# Swapping side chains in an antibody against an Amphi-Trp protein

An arginine on a loop of the target, an Amphi-Trp domain-containing protein from Bacillales, sits where two heavy-chain loops of an antibody Fv meet. The antibody touches both its side chain and its backbone, while the light chain covers the neighboring strands. All structures here are computed rather than measured, as is every verdict on whether a swap strengthens, weakens or maintains binding.

The target sequence: MSFIYKVLVSDMELLAAALSEVNVTVAVKSGAGVVEPGGPIRAYTPNSVRIRGLSYNRELHEFRVTLEWKEQN

The starting antibody: VH: QVQLVQSGAEVKKPGASVKVSCKASGYTFTRYQIHWVRQAPGQGLEWMGWIVPGAGITNYAQKVQGRVTMTADTSTSTAYMDLRSLRSDDTAVYYCARREHEAGLLVWGQGTTVTVSS VL: DIVMTQTPLSLSVTPGQPASISCKSSQSLVDDFGYNLLYWYLQKPGQPPQLLIYEASKRFSGVPDRFSGSGSGTDFTLKISRVEAEDVGIYYCMQALPSPYTFGQGTKVEIK

Predicted complex (target, then binder):
């Protein structure tokens, strides 16, 4: 259940995630948790990010990309 | 193929509780919200809320806030809607539906009839 | 809550003739990206709702092209160019601007 994740904040980070079509999870900043279990970013504006046909306000939400741990063998 | 299969019909008395199940198959259960929508006899559709399986985060319609609990068991890919303190106006068909990417509520369960009578 | 008002509530149509259903919302359904978060469903007797149109005008895969959606903002229309027997049922509009989702009252379409 606990994963390491990177929070996407800047326009450059959102663009990079959108171009790579990486799965982006959306959580409410107030600590209520994940409201969008994930999908690729399809568009963004200064105020909002579009995922799964819905708009998420950037001021109220946190956009997360899951990072994986891999051991060298 | 994506499927949602619901539990069978229930008959309850006022004041009791009902728990409806919605078993998902054909997709990664934790990647999609499950919504619950009900329809009283001869009436329109009424949204009740959603759950994010795995995370367990829920959002409930105000009309049922305090009486409903939505849960999900990721090991069985099954969502549940528990409605307590039943009243006669809770008599309805209860549907679960998966929130799609752009297409909204696309895949629906077959519905579960809940009858509340004294 | 956003109130969705459908007209008419009942419609009796001669086979092969057009039908038109209006859905009006109490608030604009346009999101920050210019998409109208408005959906049309058909519910046949004894069945769950089935999706016809999403984002006000986009026909879902497999839906016959006699169904079309139009409108924006607060005023939306579903049109059936030639009503067939299989089109009988109750049509609902739904909005999905962030919760709660709300439905119109439904429009019953019958063949006369």
């Amino acid at each position: 259940m606990s994963f390491i994740y990177k929070v996407l904040v800047s326009d450059m980070e959102l663009l990079a995630a959108a171009l790579s079509e990486v799965n982006v999870t959306v959580a409410v900043k107030s600590g209520a948790g994940v409201v969008e279990p994930g999908g690729p970013i399809r568009a963004y504006t200064p105020n909002s990010v579009r995922i799964r046909g819905l708009s998420y306000n950037r001021e109220l939400h946190e956009f997360r990309v899951t990072l994986e741990w891999k051991e060298q063998n | 193929q994506v499927q949602l299969v619901q539990s069978g019909a229930e008959v309850k008395k006022p004041g009791a509780s009902v728990k409806v199940s919605c078993k998902a198959s054909g997709y990664t259960f934790t990647r999609y919200q499950i919504h619950w929508v009900r329809q009283a006899p001869g009436q329109g559709l009424e949204w009740m809320g959603w759950i994010v399986p795995g995370a367990g985060i829920t959002n409930y319609a105000q009309k049922v806030q305090g009486r409903v609990t939505m849960t999900a068991d990721t090991s069985t890919s099954t969502a549940y809607m528990d409605l307590r303190s039943l009243r006669s106006d809770d008599t309805a068909v209860y549907y679960c539906a998966r929130r799609e990417h752009e297409a909204g509520l696309l895949v629906w369960g077959q519905g579960t009839t809940v009858t509340v009578s004294s | 809550d956003i109130v969705m008002t459908q007209t008419p509530l009942s419609l009796s149509v001669t086979p092969g003739q057009p039908a038109s259903i209006s859905c009006k919302s109490s608030q604009s359904l346009v999101d920050d990206f210019g998409y109208n978060l408005l959906y049309w469903y058909l519910q046949k007797p004894g069945q769950p709702p089935q999706l016809l149109i999403y984002e006000a005008s986009k026909r879902f895969s497999g839906v016959p092209d006699r169904f079309s959606g139009s409108g924006s903002g607060t005023d939306f229309t579903l049109k059936i160019s030639r009503v067939e027997a299989e089109d009988v049922g109750i049509y609902y509009c739904m909005q999905a601007l962030p919760s709660p989702y709300t439905f119109g009252q439904g429009t019953k379409v019958e063949i006369k």

HC and LC mark the antibody's heavy and light chains, each numbered sequentially rather than by an antibody convention. Every variant is made from, and compared with, the working design, meaning the best one so far.

## LC Phe33 to Arg

Can arginine replace LC Phe33? This CDR-L1 ring lies against target Ala43, Tyr44, Thr45, Ser48, Val49, Arg50 and Ser55.

Predicted affinity decreases sharply, and the variant has no reliable modelled position on the target. Arginine probably fits this strand surface poorly, and it would bring positive charge close to target Arg50.

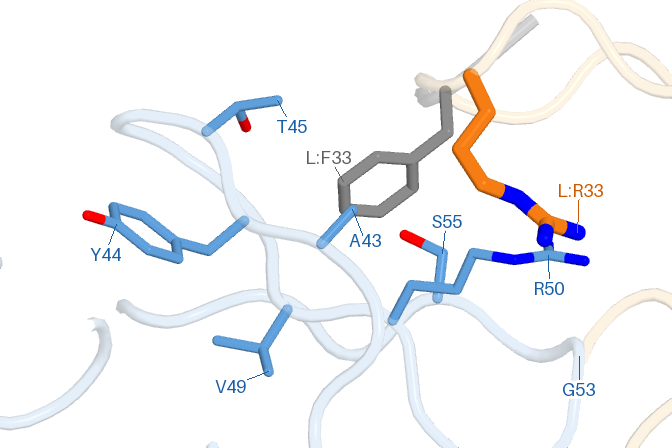
LC Phe33 to Arg, overlaid on the earlier design's pose, with the old side chain in gray, the new one in orange and target residues including Tyr44 and Arg50 in blue. Here and below, any dashes link polar atoms that lie close in one sampled model; the discussion ignores those that don't recur across predictions.

## HC Glu102 to Gln

What happens when HC Glu102 becomes a neutral glutamine? The glutamate, in CDR-H3, only grazes target Arg42, Arg50, Arg52 and Gly53.

The swap is strongly disfavored by the calculation, which gives no trustworthy arrangement of the complex. Such faint original contacts do not explain so large a loss.

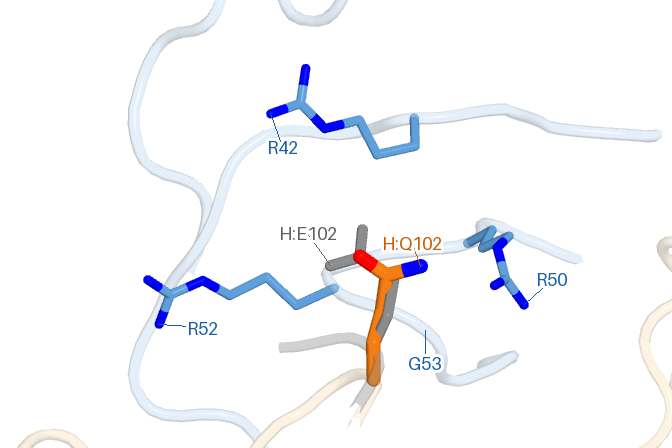
HC Glu102 to Gln, with target Arg42, Arg50, Arg52 and Gly53.

## LC Phe33 to Glu

The patch beneath LC Phe33 includes target Arg50, so would a negatively charged glutamate suit it?

Glutamate is predicted to be very damaging, and the antibody's placement becomes uncertain. With both charges faring badly here, the likely problem is the loss of the flat, nonpolar ring.

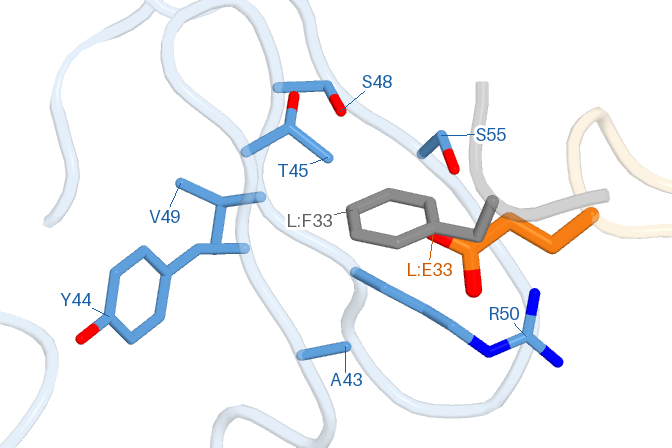
LC Phe33 to Glu, with target residues including Tyr44, Thr45, Arg50 and Ser55.

## LC Tyr101 to Leu

LC Tyr101, in CDR-L3, just brushes target Leu54. How does a smaller, nonaromatic leucine do in its place?

It is predicted to be tolerated, with no real gain, so the tyrosine stays. The leucine makes no consistent target contact, while HC Glu102 picks up a salt bridge to target Arg42. The tyrosine's light touch seems to contribute little.

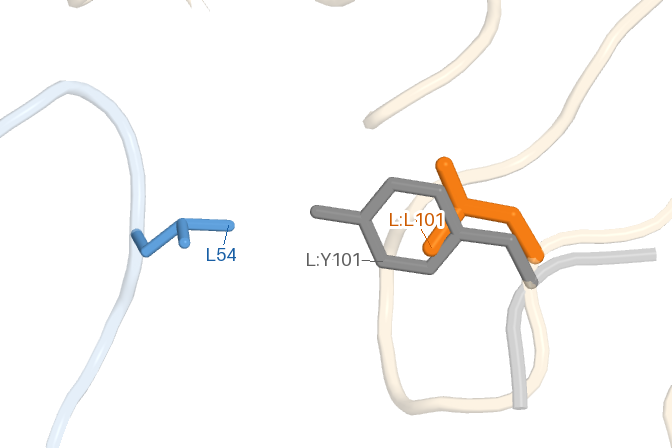
LC Tyr101 to Leu, with target Leu54.

## HC Glu102 to Asp

What if HC Glu102, at the fringe of target Arg42, Arg50, Arg52 and Gly53, keeps its charge but shortens to aspartate?

Predicted affinity stays about level, and the swap is set aside. The aspartate forms a salt bridge with target Arg50, a reminder that a new ion pair need not bring a net benefit.

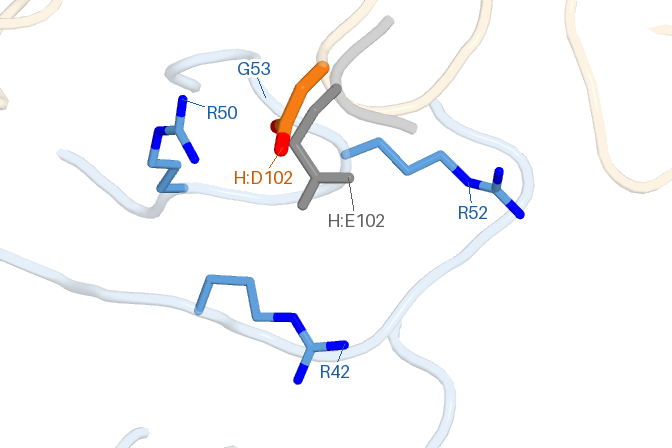
HC Glu102 to Asp, with target Arg42, Arg50, Arg52 and Gly53.

## LC Tyr35 to Asp

In CDR-L1, LC Tyr35 rests against target Arg50. Would aspartate make a better partner for that arginine?

The swap is expected to hurt, and it leaves no dependable model of the complex. Target Arg50 already pairs with LC Asp31 and LC Glu55, so another acid may offer less than a ring to lean on.

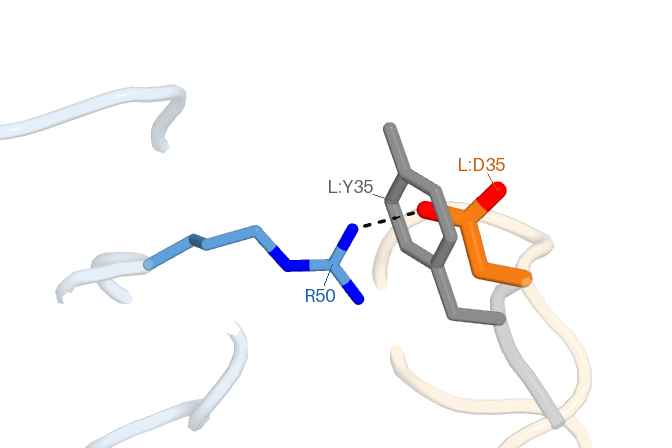
LC Tyr35 to Asp, with target Arg50.

## LC Phe33 to Trp

Does a larger aromatic, tryptophan, suit the spot where LC Phe33 covers the strands around target Tyr44 and Val49?

Tryptophan is expected to reduce affinity greatly, and the variant cannot be placed with confidence. Taken with the arginine and glutamate results, this suggests that the patch selects for phenylalanine's size and shape as well as its nonpolar character.

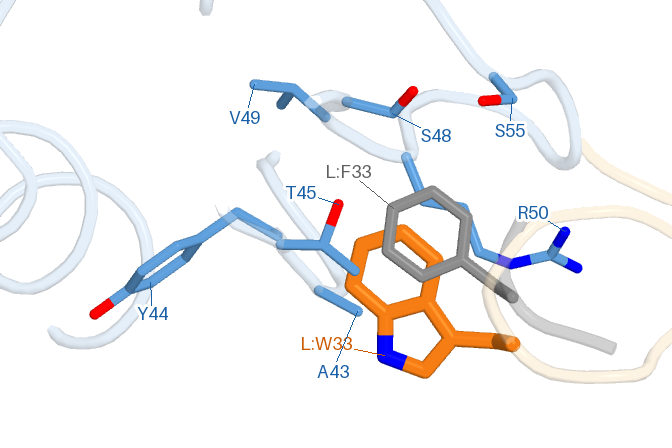
LC Phe33 to Trp, overlaid on the earlier design's pose, with target residues including Tyr44, Val49 and Arg50.

## HC Tyr32 to Phe

HC Tyr32, in CDR-H1, leans on target Arg52. Does it matter if a swap to phenylalanine removes its hydroxyl?

The calculation favors neither residue, so the starting antibody remains the working design. Phenylalanine keeps the contact with target Arg52, and LC Asp32 gains a hydrogen bond to target Ser55. The ring appears to be enough.

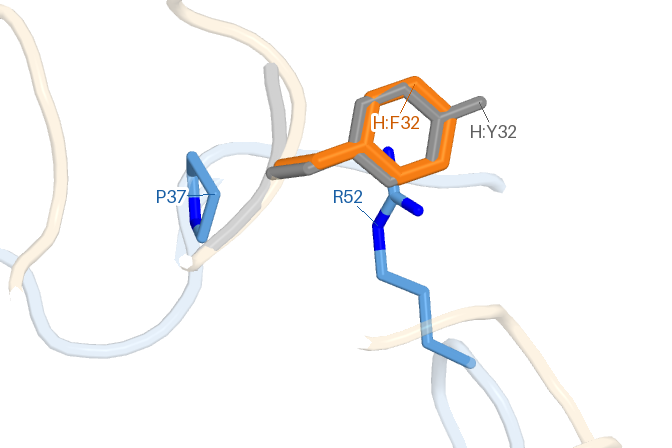
HC Tyr32 to Phe, with target Pro37 and Arg52.

## HC Ile57 to Ser

HC Ile57, in CDR-H2, sits against the loop residues Gly33 and Val34 of the target. What does a small, polar serine do here?

Predicted affinity increases substantially, and this variant becomes the working design. HC Ser57 still touches target Gly33 and now hydrogen-bonds to the backbone of target Val34, while HC Ala55 settles against that valine. A short side chain with a hydroxyl plausibly satisfies the loop's exposed backbone and lets its neighbors fit more closely.

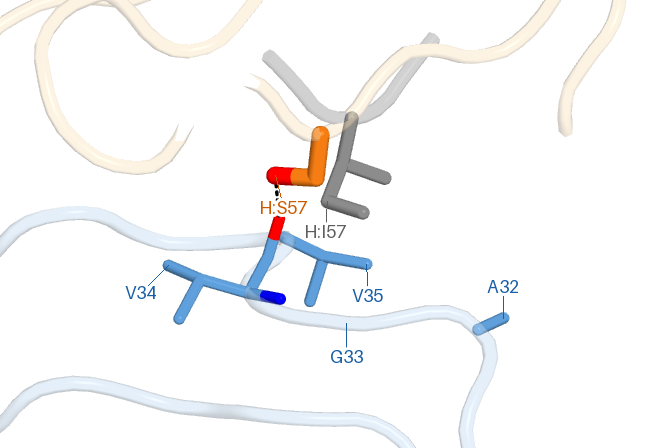
HC Ile57 to Ser, with target Ala32, Gly33, Val34 and Val35.

## HC Tyr32 to Phe

In the new working design, HC Tyr32 still lies against target Arg52. Does phenylalanine behave differently in this setting?

Once more it is expected to neither help nor hurt, and tyrosine is retained. The ring holds its contact, although HC Ser57 loses touch with target Gly33. The tyrosine hydroxyl looks dispensable in both settings.

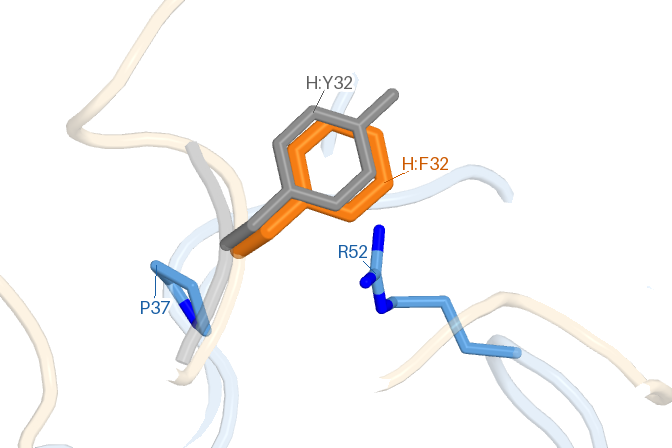
HC Tyr32 to Phe, shown with Pro37 and Arg52 of the target.

## HC His101 to Glu

HC His101, in CDR-H3, also presses against target Arg52. What comes of making it a glutamate?

The swap is expected to enhance affinity, and it joins HC Ser57 in the working design. Glutamate keeps the packing against target Arg52 and adds a salt bridge to it. Histidine is mostly uncharged at neutral pH, so the gain probably comes from giving this arginine an opposite charge.

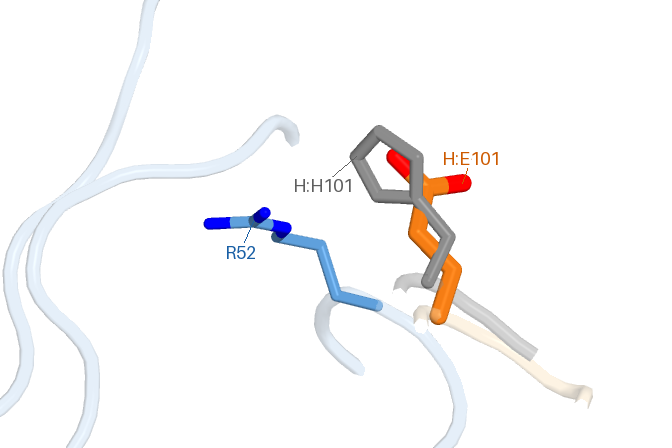
HC His101 to Glu, with target Arg52.

## HC Glu102 to Lys

In the current working design, HC Glu102 forms a salt bridge with target Arg50. What if lysine reverses its charge?

The reversal is predicted to be advantageous and is carried forward. HC Lys102 lies near the like-charged target Arg50, which cannot explain a gain, but its surroundings change too. HC Arg99 gives up contact with target Leu54 and forms a salt bridge with target Glu36. HC Ala103 gains a backbone-to-backbone hydrogen bond with target Arg52 and meets target Gly53.

The benefit may therefore come from how CDR-H3 settles as a whole. Charge alone does not account for the glutamine, aspartate and lysine results, though the first two come from a different working design.

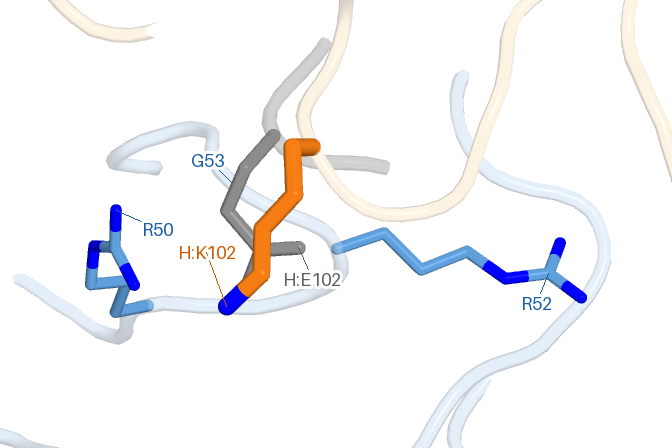
HC Glu102 to Lys, with target Arg50, Arg52 and Gly53.

## HC Thr30 to Val

HC Thr30, in CDR-H1, makes only glancing contact with target Pro37. Does valine, similar in shape but nonpolar, change anything?

Predicted affinity is essentially unchanged, so threonine stays. Valine reaches the proline just as faintly, which suggests the position is too peripheral for this difference to count.

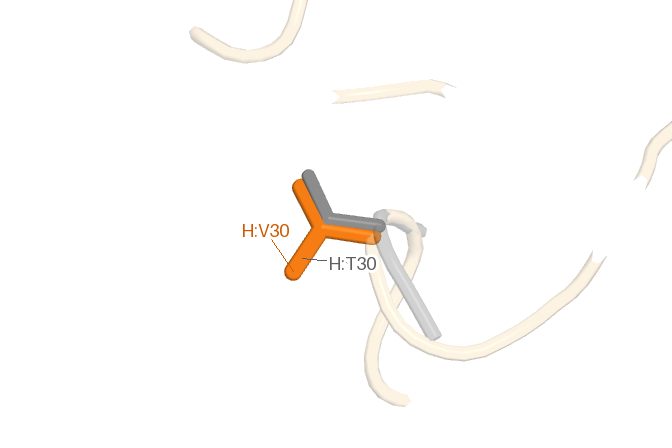
HC Thr30 to Val, with no target residue near enough to be drawn.

## HC Glu101 to Gln

HC Glu101 lies along target Arg52, forms a salt bridge with it, and shares a backbone hydrogen bond with target Gly53. Can glutamine do the same job?

This swap is expected to hurt badly, and glutamate is kept. Glutamine still touches the arginine but loses both the salt bridge and the backbone bond. HC Arg99 returns from target Glu36 to Leu54, while HC Ala103 and HC Arg31 lose hydrogen bonds to the target backbone at Arg52 and Gly38, respectively. Since glutamate outperforms both histidine and the similarly shaped glutamine, its charge probably anchors this network.

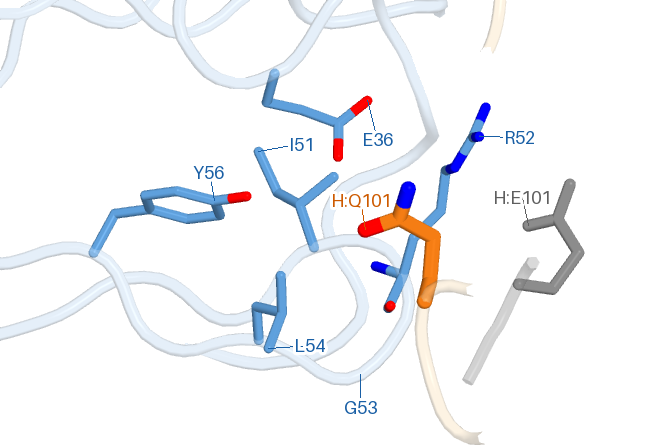
HC Glu101 to Gln, with target residues including Glu36, Arg52, Gly53 and Leu54.

## LC Asp32 to Glu

LC Asp32, in CDR-L1, nestles against target Ser48 and hydrogen-bonds to it. How does the longer glutamate fare?

It is predicted to be tolerated without advantage, and the working design stands. The hydrogen bond survives, but the close packing goes, as does the contact of LC Asp31 with target Ser55. Either acid seems an adequate partner for target Ser48.

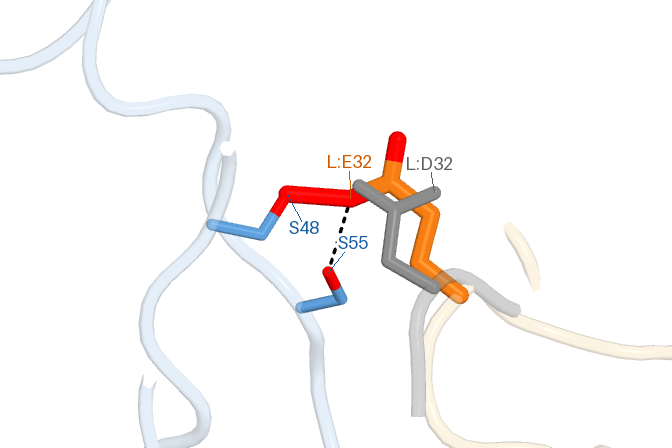
LC Asp32 to Glu, with target Ser48 and Ser55.

## The resulting design

The best design carries HC Ile57 to Ser, HC His101 to Glu and HC Glu102 to Lys, and the calculation strongly favors it over the start.

Its sequence: VH: QVQLVQSGAEVKKPGASVKVSCKASGYTFTRYQIHWVRQAPGQGLEWMGWIVPGAGSTNYAQKVQGRVTMTADTSTSTAYMDLRSLRSDDTAVYYCARREEKAGLLVWGQGTTVTVSS VL: DIVMTQTPLSLSVTPGQPASISCKSSQSLVDDFGYNLLYWYLQKPGQPPQLLIYEASKRFSGVPDRFSGSGSGTDFTLKISRVEAEDVGIYYCMQALPSPYTFGQGTKVEIK

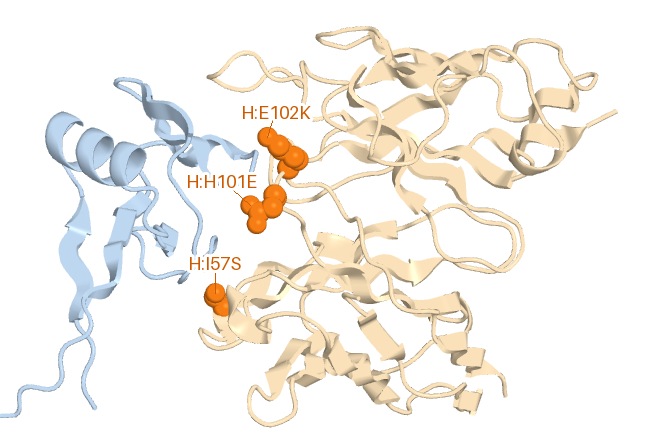
The whole final complex, with the target in pale blue, the antibody in pale orange and the side chains that differ from the start as orange spheres.

## What this target wants from a binder

On the target's strands, the predictions favor phenylalanine at LC 33 and tyrosine at LC 35, with LC Glu55 supplying a counter-charge for target Arg50. At the loop around target Val34, they prefer a small hydrogen-bonding serine at HC 57, beside the nonpolar contacts of HC Trp50, Val52 and Ala55.

Around target Arg52, they favor a negatively charged glutamate at HC 101 and accept either tyrosine or phenylalanine at HC 32. Lysine is preferred at HC 102 when HC Ser57 and Glu101 are present, apparently through its effect on the loop. The swaps tried at HC 30, LC 32 and LC 101 make little difference.

The predictions argue against charged or bulkier replacements for LC Phe33, aspartate at LC 35, and glutamine at HC 101 or 102. A nearby target arginine is not reason enough to add an acid: the favored one keeps the existing packing, whereas those that replace the CDR-L1 rings are expected to reduce affinity.